Redesigning a minibinder for a Kordiimonadales DUF3800 domain protein, one trial at a time

The target is a DUF3800 domain-containing protein from Kordiimonadales, and the binder is a 64-residue minibinder. Here are the two chains at the outset.

Target sequence: MKLAYLGEAKTGGEPWAVAVLVIADPDRHWPAVDKAFVQIRKAHLMPKDRATCTFNPKEIFHGSGTFARDRYEFETRLALLEALTSLPTALGLKLFVAAVPAENCTQEDARTLVLEAYETEEAVALVTDTESSLKASPIGPPLMADRATSPLLQLADIVAFIAKRAAAEKEDTMELYERLLPAFA

Starting binder sequence: MVEYGEADTKEELKELIKEALEEFEELEKKSGEDYSEIIEIPATVDDDGKIKYNLFVDVSKRKR

The predicted pose of the binder on its target:
């Protein structure tokens, strides 16, 4: 039994809209992801932030919110993103990444494409925190979850953010996306 | 990253994805190993304004 976790990277003037599914087996992956998140929090966060921090990729990369630039230098924030983007490969997660050209398509088109591509998989439910975005989900009615307490939803967002930047050929994060793709030949 | 194919319709794309997933399931069964799989679907627009779908698959053994 598997669950599909939806992450999105909205267009902000970028040439691509990206949607991601992270596929996880609750019995195998939840304990491992939870443990990895605890370890990453200990390695990269100030003690006061470790218990409650939600990993928002835009806040981490740009240095806002919890990750304000006066508390976390860019090098620390980039190392954090690197640690998070290494998890799908390290834990054997399956990813679906759909990208559509923003000039011709919308974020909804990217979301629809990734959901329809996944229709051929064994997941029993879609997990998201955004009800209105999924009116026509082919996987069925979504399981609503709080992103702040779902490491896999946060990871899906992180993958989507990094993938969108790679599609836009942003060099400062390109190496992170390549680490998601463990077999470049 | 291996280009697995192109499709002109979503129905063709779904068949390509099904074929790819079946192949990787067999690989896992034969090896007894867990594999990470990244399935990329970059859509493009051709000269006629029609959407085309590409399928790329990247598969590796799980890292420790």
């Amino acid at each position: 039994m598997k669950l599909a976790y939806l992450g999105e990277a909205k267009t902000g003037g970028e040439p691509w809209a990206v949607a991601v599914l992270v596929i996880a087996d609750p019995d195998r992956h939840w304990p491992a992801v939870d443990k990895a998140f605890v370890q990453i929090r200990k390695a990269h966060l100030m003690p006061k932030d470790r218990a409650t921090c939600t990993f928002n990729p835009k806040e981490i990369f740009h240095g806002s919110g919890t990750f304000a630039r006066d508390r976390y230098e860019f090098e620390t924030r980039l190392a954090l993103l690197e640690a998070l983007t290494s998890l799908p490969t390290a834990l054997g997660l399956k990813l679906f990444v759909a990208a559509v050209p923003a000039e011709n398509c919308t974020q909804e088109d990217a979301r629809t494409l990734v959901l329809e591509a996944y229709e051929t998989e064994e997941a029993v439910a879609l997990v998201t925190d955004t009800e209105s975005s999924l009116k026509a989900s082919p996987i069925g009615p979504p399981l609503m979850a709080d992103r702040a307490t779902s490491p896999l939803l946060q990871l899906a967002d992180i993958v989507a953010f990094i993938a969108k930047r790679a599609a836009a050929e942003k060099e400062d994060t390109m190496e992170l996306y390549e680490r998601l793709l463990p077999a470049f030949a | 990253m291996v280009e697995y194919g192109e499709a002109d319709t979503k129905e063709e794309l779904k068949e390509l994805i099904k074929e790819a997933l079946e192949e990787f399931e067999e690989l896992e069964k034969k090896s007894g190993e867990d594999y990470s799989e990244i399935i990329e679907i970059p859509a493009t627009v051709d000269d006629d304004g029609k959407i085309k779908y590409n399928l790329f698959v990247d598969v590796s053994k799980r890292k420790r």

The binder's second strand, roughly S36 to A43, lies along a target strand. Backbone hydrogen bonds link binder residues E37, I39, I41 and A43 to target residues L95, V97 and A99. Beside that strand, the binder's first helix sets K10 and K14 against the acidic target residues E116 and E119. The binder's third strand and its M1 sit near the target's tail end, around L181 and P182, while D34 forms a salt bridge with the target's R28.

Each trial below changes one or two binder residues in the best design so far, the reference. Both the structures and the verdicts on binding are computed, not measured in a lab.

Does the P42L change make this a weaker binder of the target? Not weaker; stronger, by prediction. P42 sits in the second strand and only grazes the target's A99. L42 packs against the target's W16 instead, probably because its longer side chain can reach that far. Elsewhere, the binder's E28 gains a salt bridge with the target's K94. P42L is carried forward into the reference.

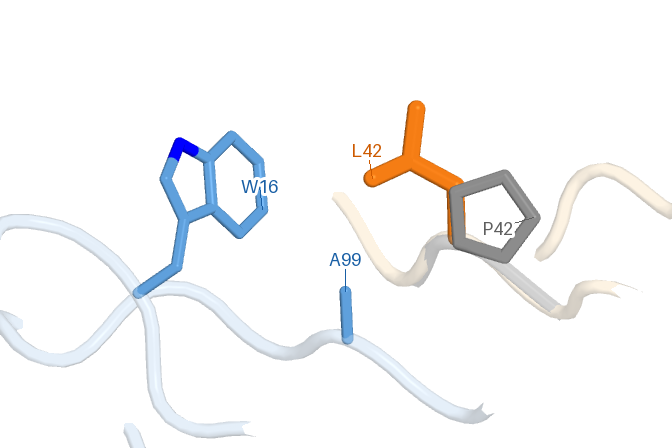
Close-up of P42L, with the old side chain in gray, the new one in orange, and target residues W16 and A99 in blue. Each close-up shows one of several predicted models, with close polar atoms joined by dashes; the text follows the consensus of the predictions, so the two can differ.

Suppose someone swapped in D34G and I38E together. Would that be an upgrade for binding? No, a large downgrade is predicted. In the reference, D34 pairs with the target's R28, and I38 nestles among the target's L95, V97 and L181. With both mutations, the model no longer settles on a trustworthy placement, so there are no new contacts to read. A charged glutamate is likely a poor fit among those greasy residues, but losing D34's charge could matter too, and this trial can't separate them. The reference stays put.

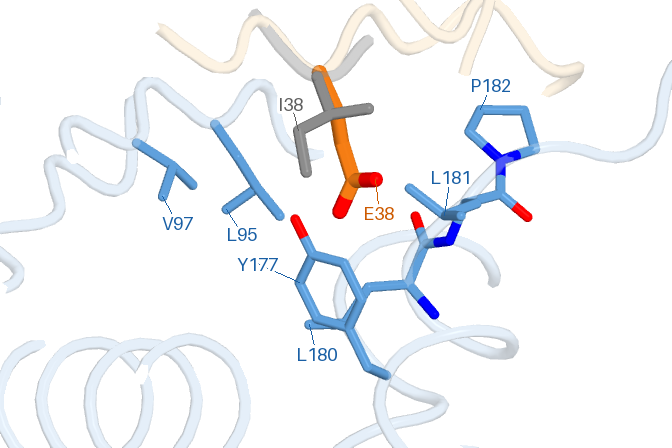
Close-up of I38E laid onto the earlier design's pose, with target residues L95, V97, Y177, L180, L181 and P182.

If we introduced S36I, should we expect the binder to improve? No, a decline is expected. S36 opens the second strand and rests against the target's G92. With isoleucine there, the predicted complex loses its dependable pose. Isoleucine is much bulkier than serine, so crowding is a reasonable suspicion, though without a reliable pose it can't be checked. S36 remains.

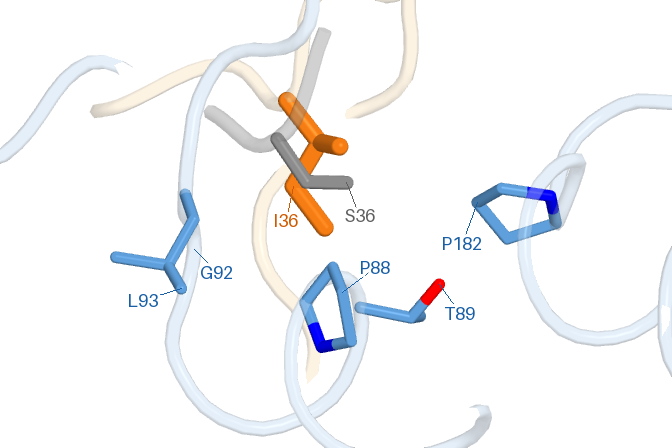
Close-up of S36I, with target residues P88, T89, G92, L93 and P182.

Would D58G leave us with a weaker binder? Not weaker; a stronger one is predicted. D58, in the third strand, packs on the target's P182, and G58 has no side chain to do the same, so it makes only slight contact. The binder's I41 also loses its touch on A98. The contacts alone don't explain the gain. One possibility is that a charged aspartate was never comfortable beside a nonpolar proline. D58G joins the reference.

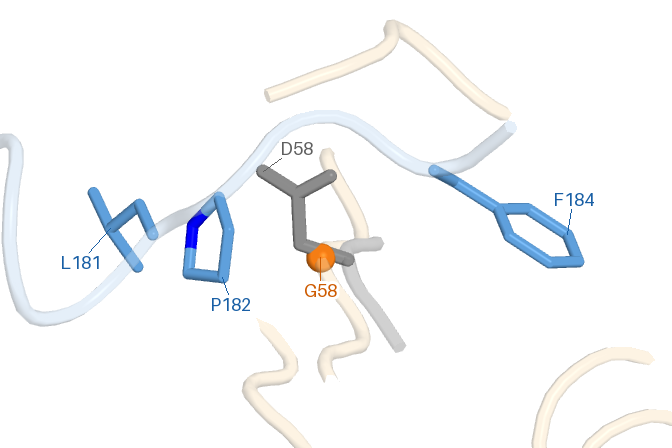
Close-up of D58G, with target residues L181, P182 and F184.

Now swap in K10L and I41L. Is the pair an upgrade for binding? No, it's predicted to be a large downgrade. K10, on the first helix, holds a salt bridge with the target's E116. L10 can't, and it merely brushes E116 and L113. In the second strand, L41 keeps I41's backbone hydrogen bonds to V97 and A99, still packs on L113, and adds A98. The lost charge pair is the clearest deficit, but with two mutations at once it can't take all the blame. Neither is kept.

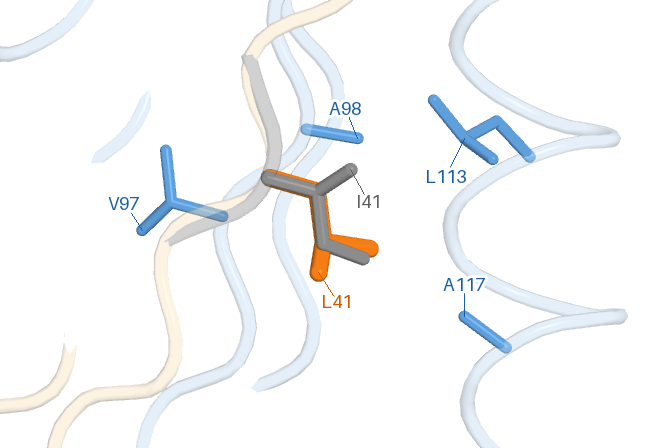
Close-up of I41L, with target residues V97, A98, L113 and A117.

Should we expect improvement from introducing V2K and E40Q? No meaningful change is expected. V2 lightly touches the target's F184, and so does K2. E40, in the second strand, packs on the target's V97 and Y177 and hydrogen-bonds to Y177; Q40 does all of that too. Glutamine is about the same size as glutamate and still polar, which probably explains why the contacts survive without the charge. The reference keeps V2 and E40.

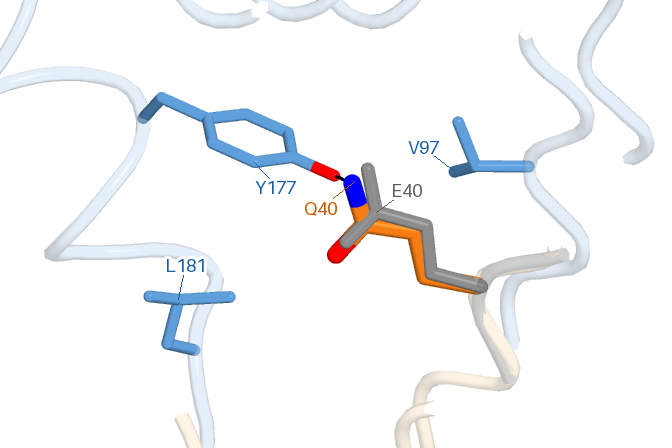
Close-up of E40Q, with target residues V97, Y177 and L181.

Back to position 36: does S36D make the binder weaker? Yes, much weaker, according to the prediction. In the reference, S36 packs on the target's T89 and G92. With aspartate, the model finds no placement it can stand behind. The new negative charge has no obvious partner in those two uncharged neighbors, which may be the trouble. S36 stays.

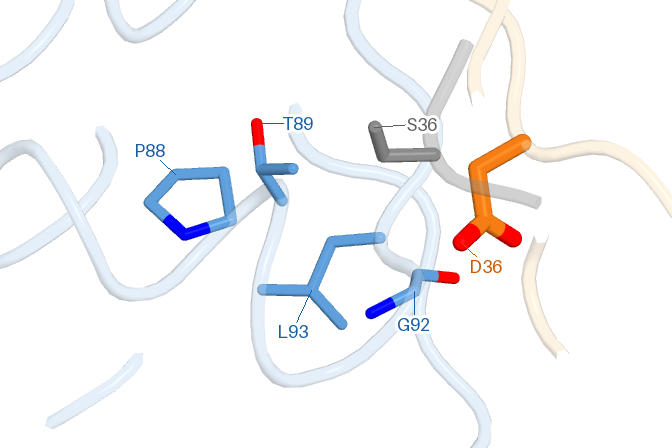
Close-up of S36D, with target residues P88, T89, G92 and L93.

Suppose K10R went in on its own. Would that count as an upgrade? It's more of a wash, the prediction says. R10 keeps K10's salt bridge with the target's E116 and also packs on L113, while the binder's I41 picks up A98. Since both side chains are positively charged, the main interaction carries over. The extra packing brings no clear predicted benefit here, and the reference retains K10.

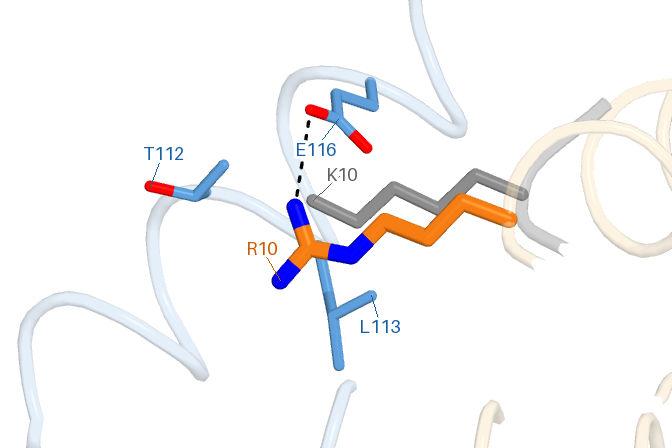
Close-up of K10R, with target residues T112, L113 and E116.

If we introduced E25K and L42E, would the binder be expected to improve? No, the forecast is no real change. E25, on the first helix, has no steady target contact, whereas K25 forms a salt bridge with the target's E121. At position 42, glutamate still packs on W16, as leucine does. One reading is that the new charge pair offsets the cost of a less greasy residue against W16, but the trial doesn't test the two separately. Both mutations are left out.

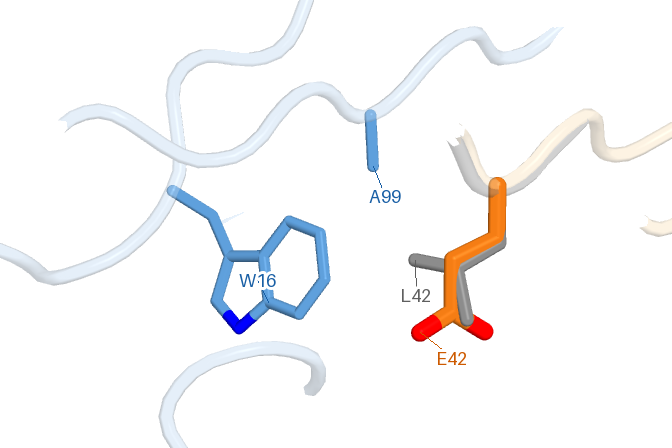
Close-up of L42E, with target residues W16 and A99.

Do E37M and I39F together make for a weaker binder? No, a stronger one is predicted. These neighbors in the second strand keep all their backbone hydrogen bonds, E37's to L93 and L95 and I39's to L95 and V97. M37 gives up the salt bridge with the target's K94 but still packs on it, and the binder's E25 now packs there as well. F39 stays against F96, where two aromatic rings may suit each other. Which mutation does the work isn't settled here. Both enter the reference.

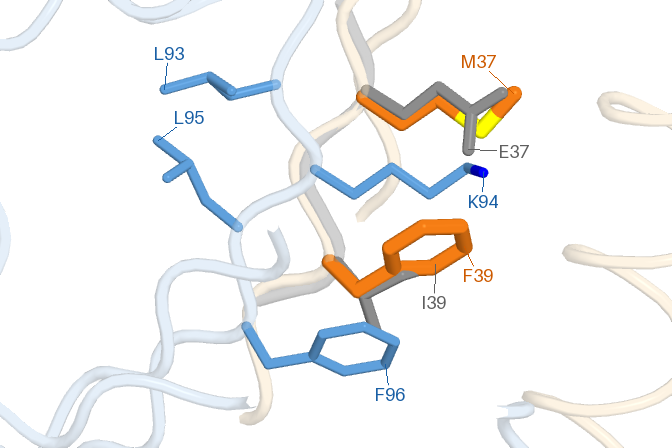
Close-up of E37M and I39F, with target residues L93, K94, L95 and F96.

Would swapping in V59R be an upgrade for binding? No, a downgrade is predicted. V59, in the third strand, packs on the target's F184. R59 loses that and makes only faint contact with P182 and A183, and E25 drops its packing on K94. A charged arginine is probably a poorer partner for the aromatic F184 than a greasy valine. V59 stays in the reference.

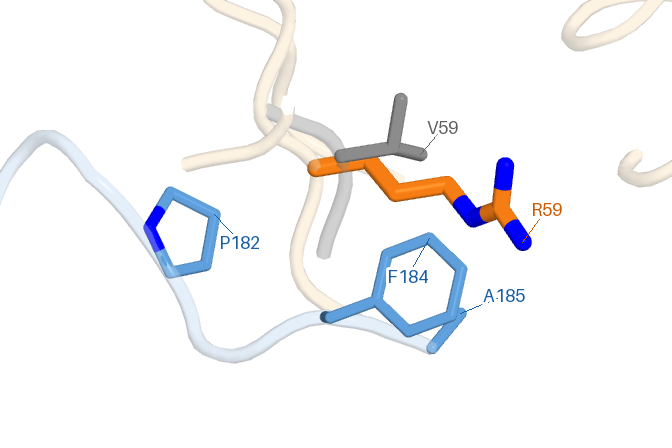
Close-up of V59R, with target residues P182, F184 and A185.

What about K14H: should we expect improvement? Expect no meaningful change. K14 sits on the first helix, packing on the target's E116 and E119 and holding a salt bridge with E119. H14 gives up E119, but its side chain hydrogen-bonds to the backbone of E116 and still packs there. A new polar contact seems to make up for the lost charge pair. K14 is retained.

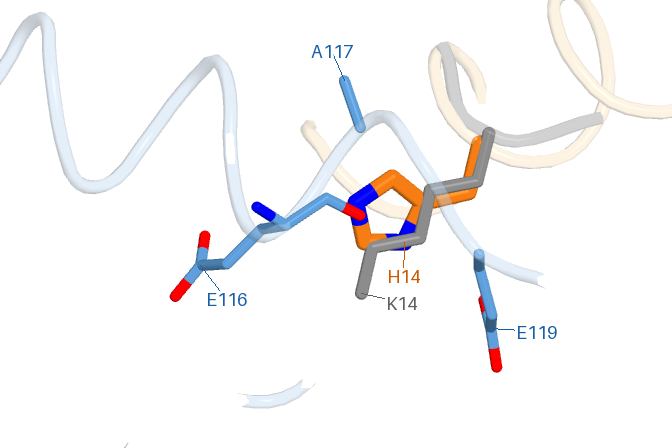
Close-up of K14H, with target residues E116, A117 and E119.

Is the binder weakened by F39W? Yes, by a wide margin in the prediction. Surprisingly, W39 keeps the backbone hydrogen bonds to L95 and V97 and the packing on F96. The losses are on the first helix: K14 leaves E119, L21 leaves F96, and E25 leaves K94. Tryptophan is larger than phenylalanine, so it may be pushing the helix out of its preferred place. F39 stays.

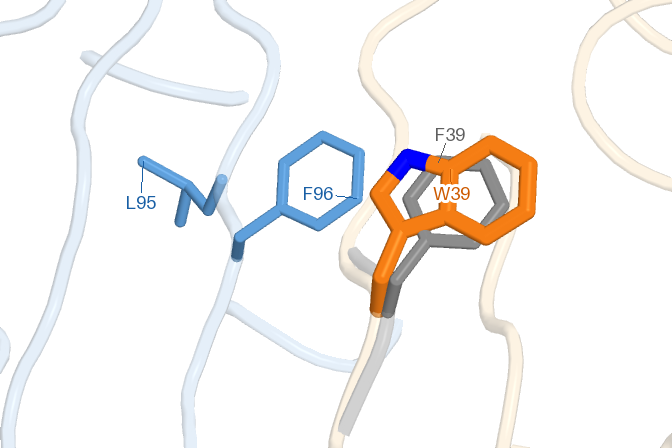
Close-up of F39W, with target residues L95 and F96.

Suppose K10R and F39I were swapped in as a pair. Upgrade? No, a downgrade is predicted. R10 again keeps the salt bridge with E116 and adds L113. I39 keeps its backbone bonds and its place on F96, while K14 loses E119 and E25 loses K94. Since K10R alone was roughly neutral in an earlier reference, suspicion falls on losing the aromatic ring at position 39, though that is not proof. The reference is unchanged.

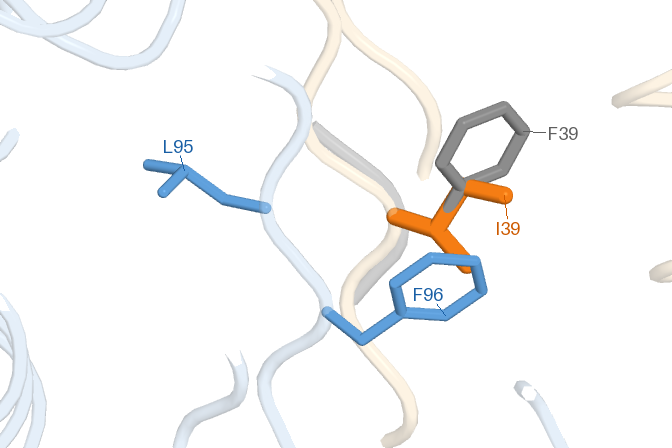
Close-up of F39I, with target residues L95 and F96.

If we introduced M1L and K14Y, would we expect a better binder? No, about the same is expected. L1 packs on the target's L181 just as M1 does. Y14 trades the salt bridge with E119 for a hydrogen bond to E116 and packing on A117. Tyrosine offers both a polar group and a broad ring, which may be why it can stand in for lysine. Neither mutation is adopted.

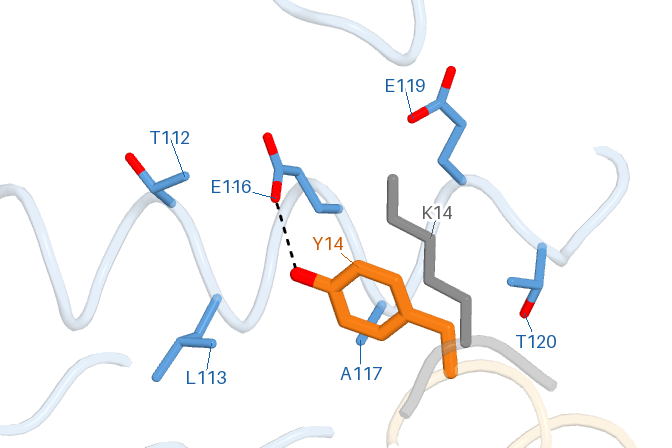
Close-up of K14Y, with target residues T112, L113, E116, A117, E119 and T120.

Does combining K10R with S36A weaken the binder? No, it's predicted to strengthen it. R10 keeps the salt bridge with E116 and packs on L113. A36 packs on T89 and G92, where S36 had only G92. L21 gains Y118 and I41 gains A98, while K14 loses its packing on E119. Small, uncharged alanine plausibly suits this spot. K10R alone looked neutral earlier, which hints at S36A, but the pair was tested together. Both become part of the reference.

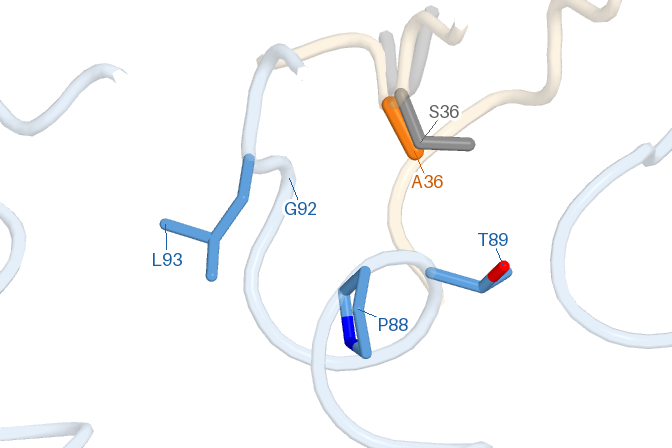
Close-up of S36A, with target residues P88, T89, G92 and L93.

Would I17V and K63E be an upgrade if someone swapped them in? No, more of a wash, as predicted. V17, on the first helix, still packs on the target's A117 and now touches F96. E63, in the tail, gains a backbone hydrogen bond to T89 and packs there, where K63 only skimmed T89 and A90. I41 loses A98. Valine is only slightly smaller than isoleucine and just as greasy, so a mild effect there is unsurprising. The reference keeps I17 and K63.

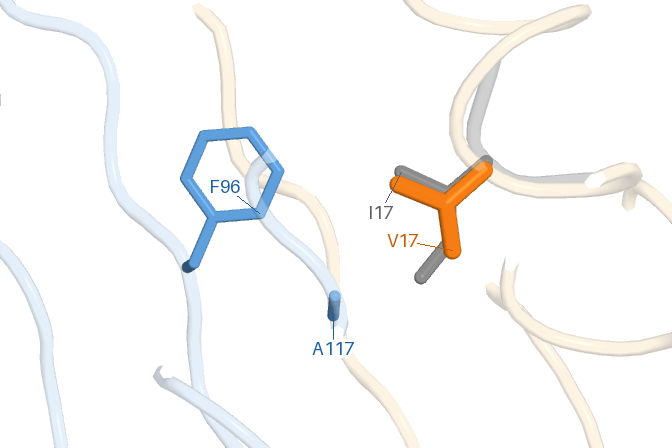
Close-up of I17V, with target residues F96 and A117.

The best design overall is therefore the one carrying P42L, D58G, E37M, I39F, K10R and S36A. It is predicted to bind far better than the start, with a confidently modelled interface.

Final binder sequence: MVEYGEADTREELKELIKEALEEFEELEKKSGEDYAMIFEILATVDDDGKIKYNLFVGVSKRKR

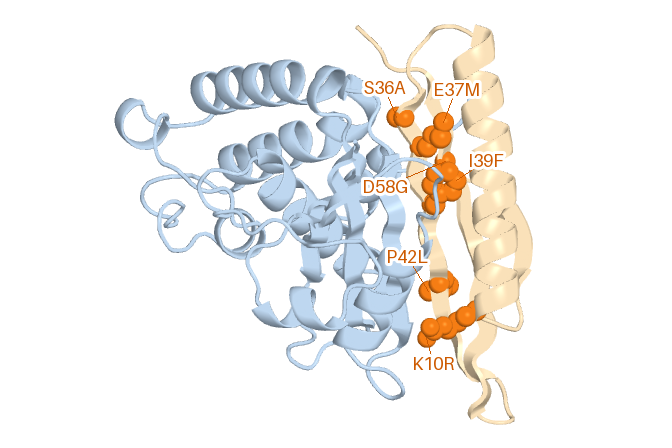
The whole final complex, with the target in pale blue, the binder in pale orange, and the side chains that differ from the start as orange spheres.

So what does this target want from a binder? The predictions favor a strand running along target residues L93 to A99, held by backbone hydrogen bonds and filled in by well-chosen side chains. Position 36 wants something small and uncharged: serine works, alanine came with a gain, and isoleucine and aspartate both hurt. Position 38 appears to want a greasy residue among L95, V97, L180 and L181, though glutamate was tried there only alongside D34G. Position 39 favors phenylalanine against F96; tryptophan was much worse, and isoleucine also looks poorer. Position 42 benefits from a side chain long enough to reach W16, and position 40 accepts glutamate or glutamine beside Y177.

On the helix, position 10 should carry a positive charge to meet E116, with lysine and arginine both serving. Position 14 is forgiving, with lysine, histidine and tyrosine roughly interchangeable. Near the target's tail, valine at 59 suits F184, and glycine at 58 is preferred to aspartate for reasons the contacts don't reveal. Above all, the predictions advise against bulk or charge at position 36, an oversized ring at 39, and arginine at 59.